Biochemist: The target is a SpaA-like prealbumin fold domain-containing protein from Clostridium, possibly just one domain of it. The binder is an antibody Fv.

Target: MSDTTSKENNENITDIMSEQNEEAKVLNSGEIIVISILECGENEYLQGVKINLYKINGLSPVLIESKVTNEEGKVIFSRVEEGCYRIIEIIDKKYFEKPKYISWNEIIIDNNNKKQKVVVVNKIKNNISPNKHKHCI

Starting design: VH: QVQLVQSGAEVKKPGSSVKVSCKASGGSFNERYFEYSWVRQAPGQGLEWMGGIILLFGKANYAQKFQGRVTITADESTSTAYMELSSLRSEDTAVYYCARDSMPNFTRVWGQGTTVTVSS VL: DIQMTQSPSSVSTSVGDRVTITCRASQDVDDLLAWYQQKPGKAPKLLIYDAKNLASGVPSRFSGSGSGTDFTLTISTLQPEDFATYYCQQRDSDVETFGGGTKVDIK

This is the structural model for those sequences.
């Protein structure tokens, strides 16, 4: 159900992702930045959303850490060991469609990929939002 | 930790109205992404959902039983929700709770309850 | 409005027992069902959301299951603090109906 293949969803999303430059050579120095936004309008950041980081190891994924997005819709996972990871956003499906991940929600941290960013786009269900509401038309 | 603080107990006569307030305090948050709801409980009885308001849309929804008698509103600038019940009867004697849900991640917080007694 | 039928209405039981409470919705509510615990004179406390997810701080002896119309709350090993009334609530419609409650009393 989740779809993370679209790279052209929003030029503002792209701008957010392009500003990262970080050092690539320190062990256990991996960093994963997650930004959650509400689809439509002016790149409104979605505060209060739970983000789970799982490590993938060929067996059942292992939950490493769980954080909640801040006022900038952001979660930062620091000091991430090399490995394969999955980002899962937990959002109340009473109000929201399933999250859409822009740059995939599976991440590799290694010597060449120390800094990773995931953008999660959220849409309020049509049956919850009144027609012509101010926020998402 | 957010708290919901409700207005004090009230004694009312049949045919009158009551308006109960519910103020959220204790933290920074975006009030637009909350739903405030009202649930009552008559003495010895179960929980009864009355209605709710999603702050992002500013529109209330009501259980059919209360349609036409209850009005739910909210003031985002003061983080306060209100429930007004009109044409009171003795059967409306109950504890009235407000509850707040975070839309992005279901986290429900309850107020302490407000006792409304309707008697002649 | 969606009707929620909860059973049993009460159960007398002992510390250490397994307690099972059921809730049936009059129509499919997916897994948008919550369970609450309420003690006398207190506001309800969320135990389970989305049918099976434990709320923060809730002991693992509580579990929820089901989807669609049939749901179950289980207390695997009842503790003295678990004597209370339990309610289900559907959240699939904009009118969030409660079940009638199940009182769990000491025998």
């Amino acid at each position: 159900m989740s779809d993370t293949t679209s790279k052209e969803n929003n030029e503002n999303i792209t701008d957010i992702m392009s500003e990262q430059n970080e050092e690539a050579k320190v062990l256990n120095s991996g960093e994963i930045i997650v930004i959650s936004i509400l689809e439509c309008g002016e790149n409104e950041y979605l505060q209060g959303v739970k983000i789970n980081l799982y490590k993938i190891n060929g067996l059942s994924p292992v939950l490493i850490e769980s954080k909640v997005t801040n006022e900038e819709g952001k979660v930062i996972f620091s000091r991430v060991e090399e490995g394969c990871y999955r980002i899962i956003e937990i959002i109340d499906k009473k109000y929201f469609e399933k999250p859409k991940y822009i740059s995939w929600n599976e991440i590799i941290i290694d010597n060449n990929n120390k800094k990773q960013k995931v953008v999660v786009v959220n849409k309020i269900k049509n049956n919850i939002s009144p027609n012509k509401h101010k926020h998402c038309i | 930790q957010v708290q919901l603080v409700q207005s004090g107990a009230e004694v009312k006569k049949p045919g009158s109205s009551v308006k109960v307030s519910c103020k959220a305090s204790g933290g920074s948050f975006n009030e637009r992404y909350f739903e405030y709801s009202w649930v009552r409980q008559a003495p010895g009885q179960g929980l009864e959902w009355m209605g709710g308001i999603i702050l992002l849309f500013g529109k209330a929804n009501y259980a059919q039983k209360f349609q036409g008698r209850v009005t739910i509103t909210a003031d985002e600038s003061t983080s306060t929700a209100y429930m007004e019940l009109s044409s009171l009867r003795s059967e409306d004697t109950a504890v009235y709770y407000c509850a707040r849900d975070s839309m992005p991640n279901f986290t429900r917080v309850w107020g302490q309850g407000t006792t409304v007694t309707v008697s002649s | 409005d969606i009707q929620m039928t909860q059973s049993p209405s009460s159960v007398s039981t002992s510390v250490g027992d397994r307690v099972t409470i059921t809730c049936r919705a009059s129509q499919d509510v997916d897994d948008l069902l919550a369970w609450y615990q309420q003690k006398p004179g207190k506001a309800p406390k969320l135990l389970i959301y989305d049918a099976k997810n434990l709320a923060s701080g809730v002991p693992s002896r509580f579990s929820g299951s089901g989807s669609g119309t049939d749901f179950t709350l289980t207390i695997s090993t009842l503790q003295p603090e678990d004597f209370a009334t339990y309610y289900c609530q559907q959240r699939d419609s904009d009118v969030e109906t409660f079940g009638g409650g199940t009182k769990v009393d000491i025998k």

Where does the antibody sit?

Structural biologist: Mostly on target loops, with some strand residues. The site includes Glu44 to Val49, Ile90 to Phe96, and a stretch from Ile124 to Pro130, mixing charged and hydrophobic side chains. Every structure and binding outcome here is computed, not measured. Numbering runs sequentially along each chain, and antibody residues are marked heavy or light.

Biochemist: Does light Asp94Asn make the antibody stickier in the predictions?

Structural biologist: Yes, it is predicted to be stickier. In CDR-L3, light Asp94 has no stable contact, whereas asparagine hydrogen-bonds to the backbone of target Asn127. An amide can donate a hydrogen bond as well as accept one, which may explain the gain. This mutant becomes the best design so far.

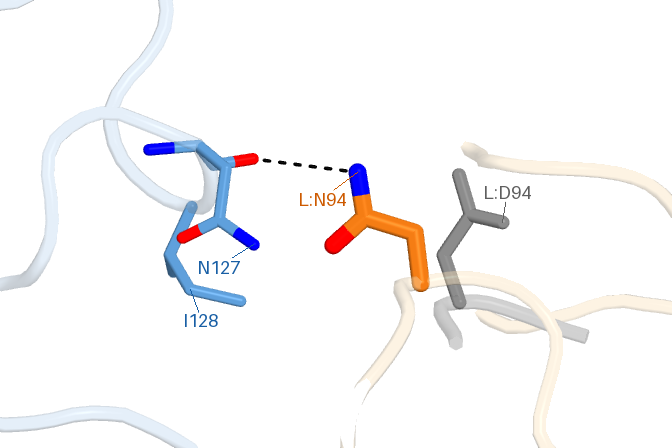
Light Asp94Asn near target Asn127 and Ile128, with the old side chain gray, the new one orange and target residues blue. These views use one predicted model apiece and draw its polar contacts as dashes; the discussion ignores those that don't recur across predictions.

Biochemist: If I add heavy Tyr33Phe, does predicted binding go down?

Structural biologist: Yes, it drops in the model. Heavy Tyr33, in CDR-H1, hydrogen-bonds to target Glu44 and lies against Leu38 and Leu46. Phenylalanine gives those up and touches target Phe96 instead. The hydroxyl probably helps position the ring, so tyrosine stays.

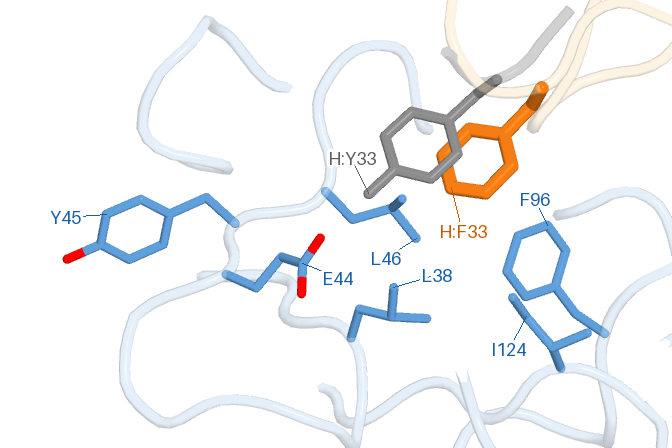
Heavy Tyr33Phe with target Leu38, Glu44, Leu46 and Phe96.

Biochemist: Is heavy Glu35Val/Asp101Glu with light Glu96Asp expected to be a weaker binder?

Structural biologist: Not weaker; it is predicted to be stronger. Heavy Glu35 forms a salt bridge with target Lys94 and a hydrogen bond to Tyr95, while valine simply rests against Tyr95. In CDR-H3, heavy Asp101 only grazes that tyrosine, but the longer glutamate packs against it and hydrogen-bonds to it, despite nearing the like charge of target Asp92. Light Asp96 keeps the salt bridge to Lys94, without glutamate's packing.

Elsewhere, heavy Arg108 gains a salt bridge to target Asp92, and heavy Ile54 loses its packing on Tyr95. No single replacement can take the credit, and all three carry forward.

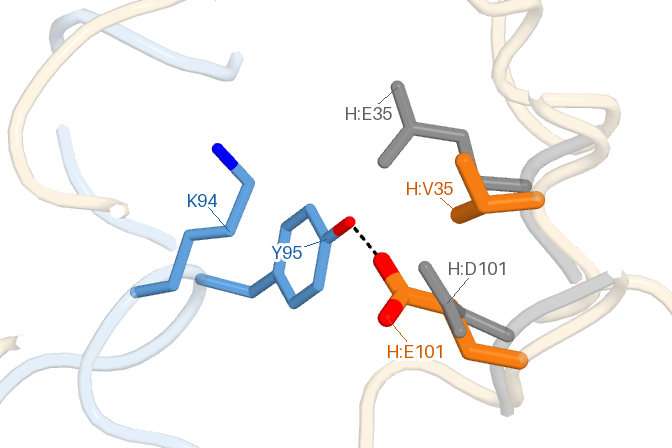
Heavy Glu35Val/Asp101Glu with target Lys94 and Tyr95.

Biochemist: Following heavy Pro104Leu, how does the mutant compare with the best design so far?

Structural biologist: It is predicted to bind better. In CDR-H3, heavy Pro104 touches target Leu46 and Val49. Leucine keeps both and also reaches Phe96, plausibly filling this hydrophobic patch more completely. The replacement is kept.

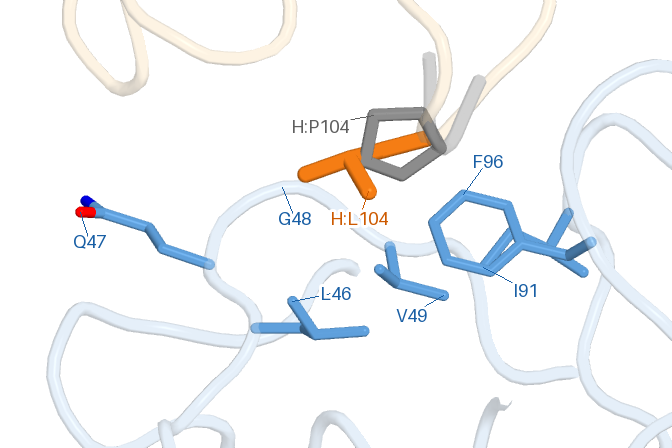
Heavy Pro104Leu among target Leu46, Val49, Ile91 and Phe96.

Biochemist: Does heavy Arg32Lys improve modelled binding?

Structural biologist: No, the prediction stays roughly where it was. Either side chain makes a salt bridge from CDR-H1 to target Glu44, so either positive group seems to serve. Arginine remains.

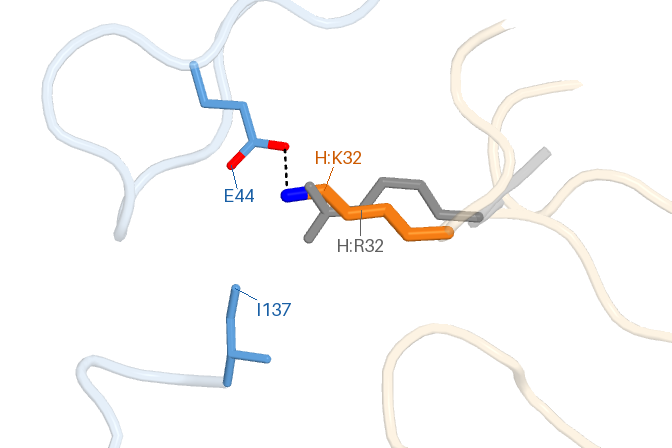
Heavy Arg32Lys with target Glu44 and Ile137.

Biochemist: Would heavy Leu104Gln be expected to make it stickier?

Structural biologist: No, less sticky by prediction. Glutamine still touches target Val49 and adds a hydrogen bond to the Gln47 backbone, but loses Leu46 and Phe96. The bond apparently does not repay the lost hydrophobic packing, and leucine stays.

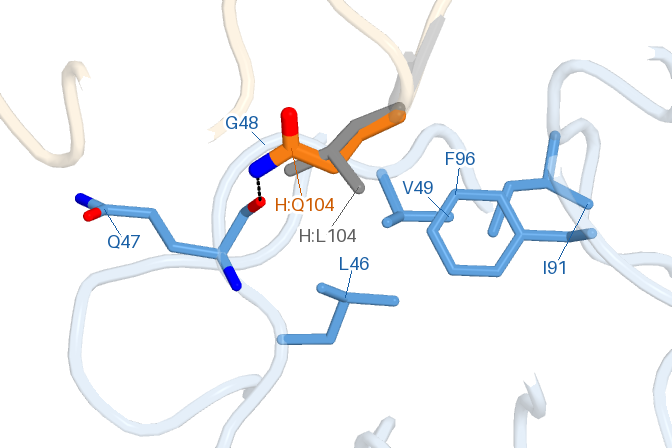
Heavy Leu104Gln beside target Leu46, Gln47, Val49 and Phe96.

Biochemist: If I introduce light Asp31Asn, does computed binding fall?

Structural biologist: No, it holds steady in the model. The salt bridge from this CDR-L1 residue to target Lys93 becomes a hydrogen bond, and light Asp50 stops packing against that lysine. A neutral polar partner seems sufficient here, but with no gain, aspartate stays.

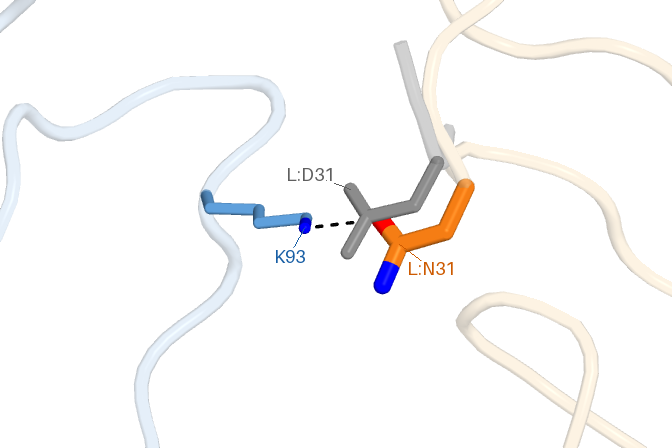
Light Asp31Asn with target Lys93.

Biochemist: Does heavy Glu101Tyr give a weaker predicted binder?

Structural biologist: Yes, a weaker one in the predictions. Tyrosine removes the like-charge pairing with target Asp92, instead hydrogen-bonding to it and lying against it, but gives up glutamate's hydrogen bond and packing with Tyr95. Neighbors shift too: despite some new contacts, heavy Val35 loses target Tyr95, heavy Phe57 loses Ile124, and heavy Leu104 loses Leu46. I infer that the arrangement around Tyr95 matters more than relieving the repulsion. Glutamate stays.

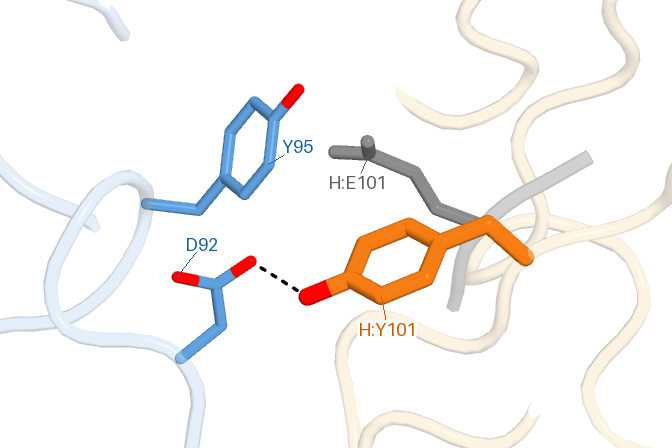
Heavy Glu101Tyr with target Asp92 and Tyr95.

Biochemist: How does heavy Phe106His compare with the best design so far?

Structural biologist: It is predicted to bind comparably. In CDR-H3, heavy Phe106 lies across target Ile90, Ile91 and Asp92. Histidine keeps only Asp92, and the salt bridge from heavy Arg108 to that residue disappears. The contacts don't explain why these losses cost so little. Phenylalanine is retained.

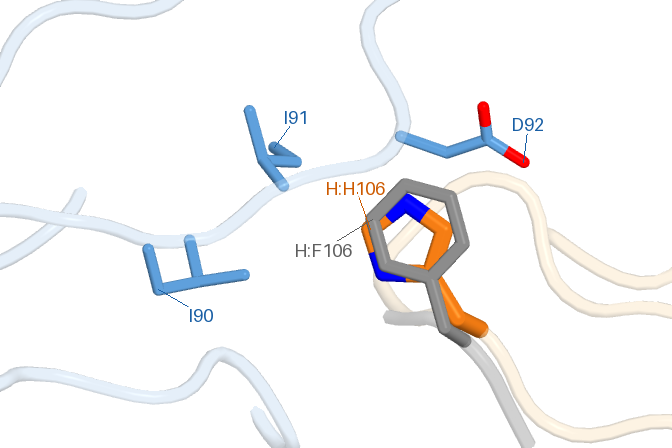
Heavy Phe106His with target Ile90, Ile91 and Asp92.

Biochemist: Does heavy Met103Phe make it stick better in the model?

Structural biologist: No, it makes predicted binding far worse. Both residues form a backbone-to-backbone hydrogen bond from CDR-H3 to target Asp92, and both nestle against Tyr95 and Phe96, so the contacts don't account for the drop. Perhaps flexible methionine fits where a rigid ring cannot sit comfortably. Methionine stays.

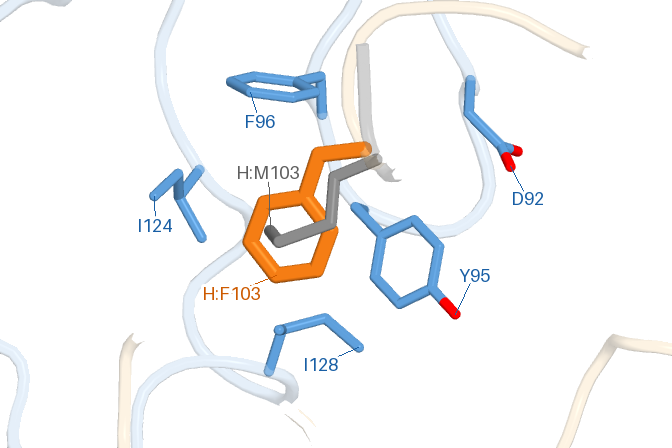
Heavy Met103Phe among target Asp92, Tyr95, Phe96, Ile124 and Ile128.

Biochemist: Is light Asp31Glu predicted to be stickier?

Structural biologist: No, about equally sticky in the model. The longer acid preserves the salt bridge to target Lys93. Taken with the asparagine mutant, this suggests the position tolerates changes in both length and charge. Aspartate remains.

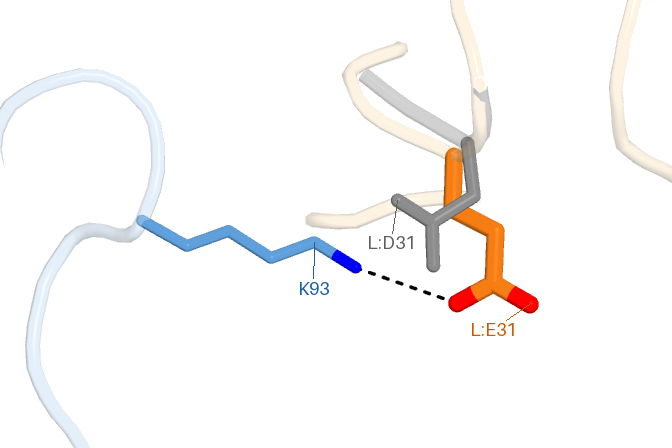
Light Asp31Glu with target Lys93.

Biochemist: If I put in heavy Leu104Arg, does predicted binding go down?

Structural biologist: Yes, the prediction drops. Arginine touches target Leu46, Gln47 and Val49 and hydrogen-bonds to the Gln47 backbone. However, it misses Phe96, and heavy Met103 loses that ring too. As with glutamine, a polar tip seems a poor exchange for packing against Phe96, so leucine stays.

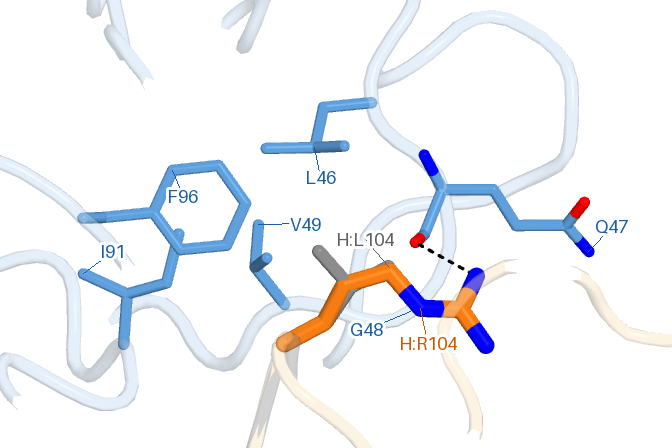
Heavy Leu104Arg beside target Leu46, Gln47, Val49 and Phe96.

Biochemist: Would heavy Tyr33Asn be expected to weaken the binder?

Structural biologist: Yes, it is modelled as weaker. Asparagine makes no lasting contact, losing the hydrogen bond to target Glu44 and the packing against Leu46. Since phenylalanine also falls short, the position seems to need both the ring's reach and the hydroxyl. Tyrosine is kept.

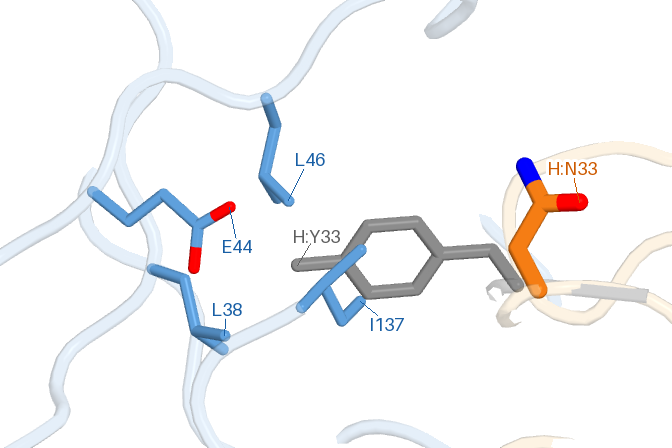
Heavy Tyr33Asn with target Leu38, Glu44 and Leu46.

Biochemist: After heavy Leu56Tyr/Leu104Val with light Ser93Arg, how does it compare with the best design so far?

Structural biologist: Predicted binding is comparable. In CDR-H2, heavy Leu56 touches target Ile137, while tyrosine instead hydrogen-bonds to Glu44 and meets Ile124 and His135. Heavy Val104 keeps leucine's partners, including target Phe96, and adds Ile91. Light residue 93 only brushes target Lys94, before and after. The added contacts bring no net gain, though opposing effects could be cancelling. None of these replacements carries forward.

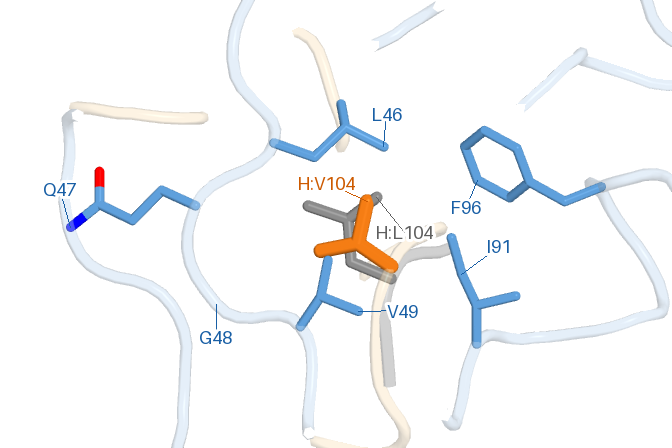
Heavy Leu104Val among target Leu46, Val49, Ile91 and Phe96.

Biochemist: Does heavy Ile54Tyr/Leu104Glu with light Ser93Asp improve computed binding?

Structural biologist: No, it is predicted to be far worse. In CDR-H2, heavy Tyr54 packs against target Tyr95 and Ile128, which isoleucine hardly reaches. Light Asp93 gains a hydrogen bond through its backbone to target Lys94. Heavy Glu104 keeps target Leu46 and Val49 and bonds to the Gln47 backbone, but loses Phe96. Light Asp50 also comes near the like charge of target Asp92. Losing Phe96 echoes the glutamine and arginine mutants, but the blame cannot be assigned to one replacement. All three are dropped.

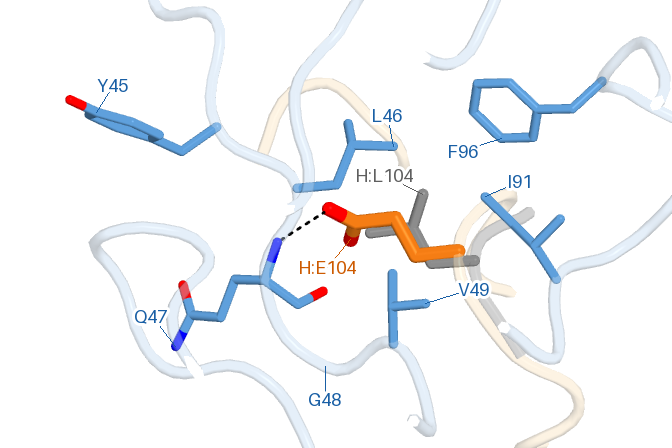
Heavy Leu104Glu beside target Leu46, Gln47, Val49 and Phe96.

Biochemist: Does heavy Phe29Glu make it stickier in the predictions?

Structural biologist: No, it is modelled as about equally sticky. Heavy Phe29, in CDR-H1, rests against target Gln47, whereas glutamate finds no stable partner. That contact apparently contributes little. Phenylalanine stays.

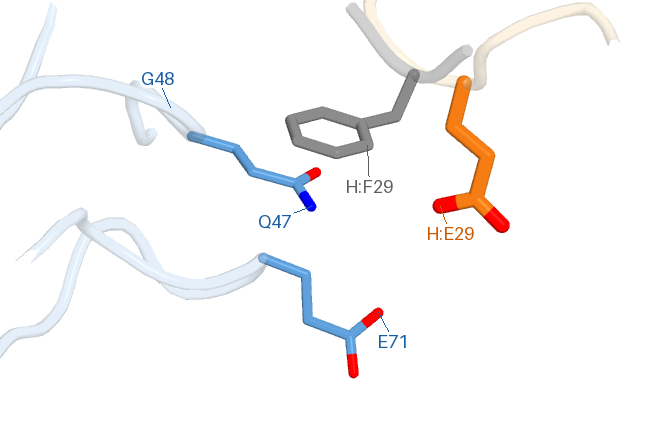
Heavy Phe29Glu near target Gln47, Gly48 and Glu71.

Biochemist: Which design comes out best overall?

Structural biologist: The one carrying heavy Glu35Val/Asp101Glu/Pro104Leu and light Asp94Asn/Glu96Asp. It is predicted to bind far better than the starting design, with a confidently modelled interface, although the hydrogen bond from light Asn94 is no longer among its steady contacts.

Final design: VH: QVQLVQSGAEVKKPGSSVKVSCKASGGSFNERYFVYSWVRQAPGQGLEWMGGIILLFGKANYAQKFQGRVTITADESTSTAYMELSSLRSEDTAVYYCARESMLNFTRVWGQGTTVTVSS VL: DIQMTQSPSSVSTSVGDRVTITCRASQDVDDLLAWYQQKPGKAPKLLIYDAKNLASGVPSRFSGSGSGTDFTLTISTLQPEDFATYYCQQRDSNVDTFGGGTKVDIK

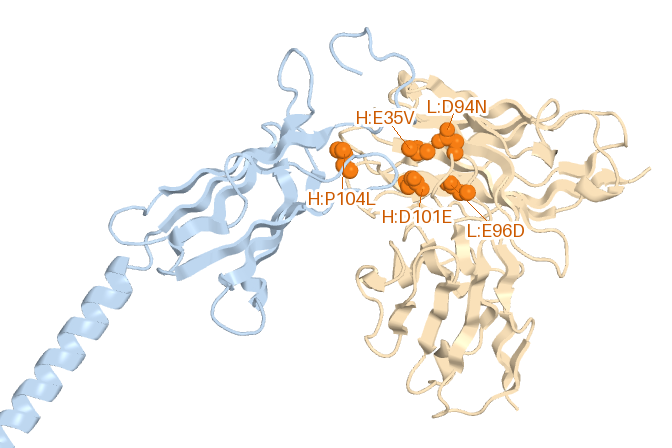
The final complex, with the target pale blue, the binder pale orange and side chains that differ from the start as orange spheres.

Biochemist: So what does this target want from a binder?

Structural biologist: The predictions favor nonpolar, aliphatic side chains from CDR-H3 against its hydrophobic surface: methionine at heavy 103 against target Tyr95 and Phe96, and leucine at heavy 104 against Leu46, Val49 and Phe96. They favor tyrosine at heavy 33, linking target Glu44 and Leu46, and asparagine over aspartate at light 94. Heavy Val35 and Glu101 at target Tyr95, with light Asp96 at Lys94, are favored as a set.

Around this core, heavy Arg32 pairs with target Glu44, light Asp31 with Lys93, and light Arg91 and heavy Arg108 with Asp92, while heavy Phe57 covers Ile124 and Ile128 to Pro130. Heavy 29, 32 and 106 and light 31 tolerate the replacements tried.

The predictions argue against phenylalanine at heavy 103, tyrosine at heavy 101, phenylalanine or asparagine at heavy 33, and polar or charged side chains at heavy 104, even when they add a hydrogen bond.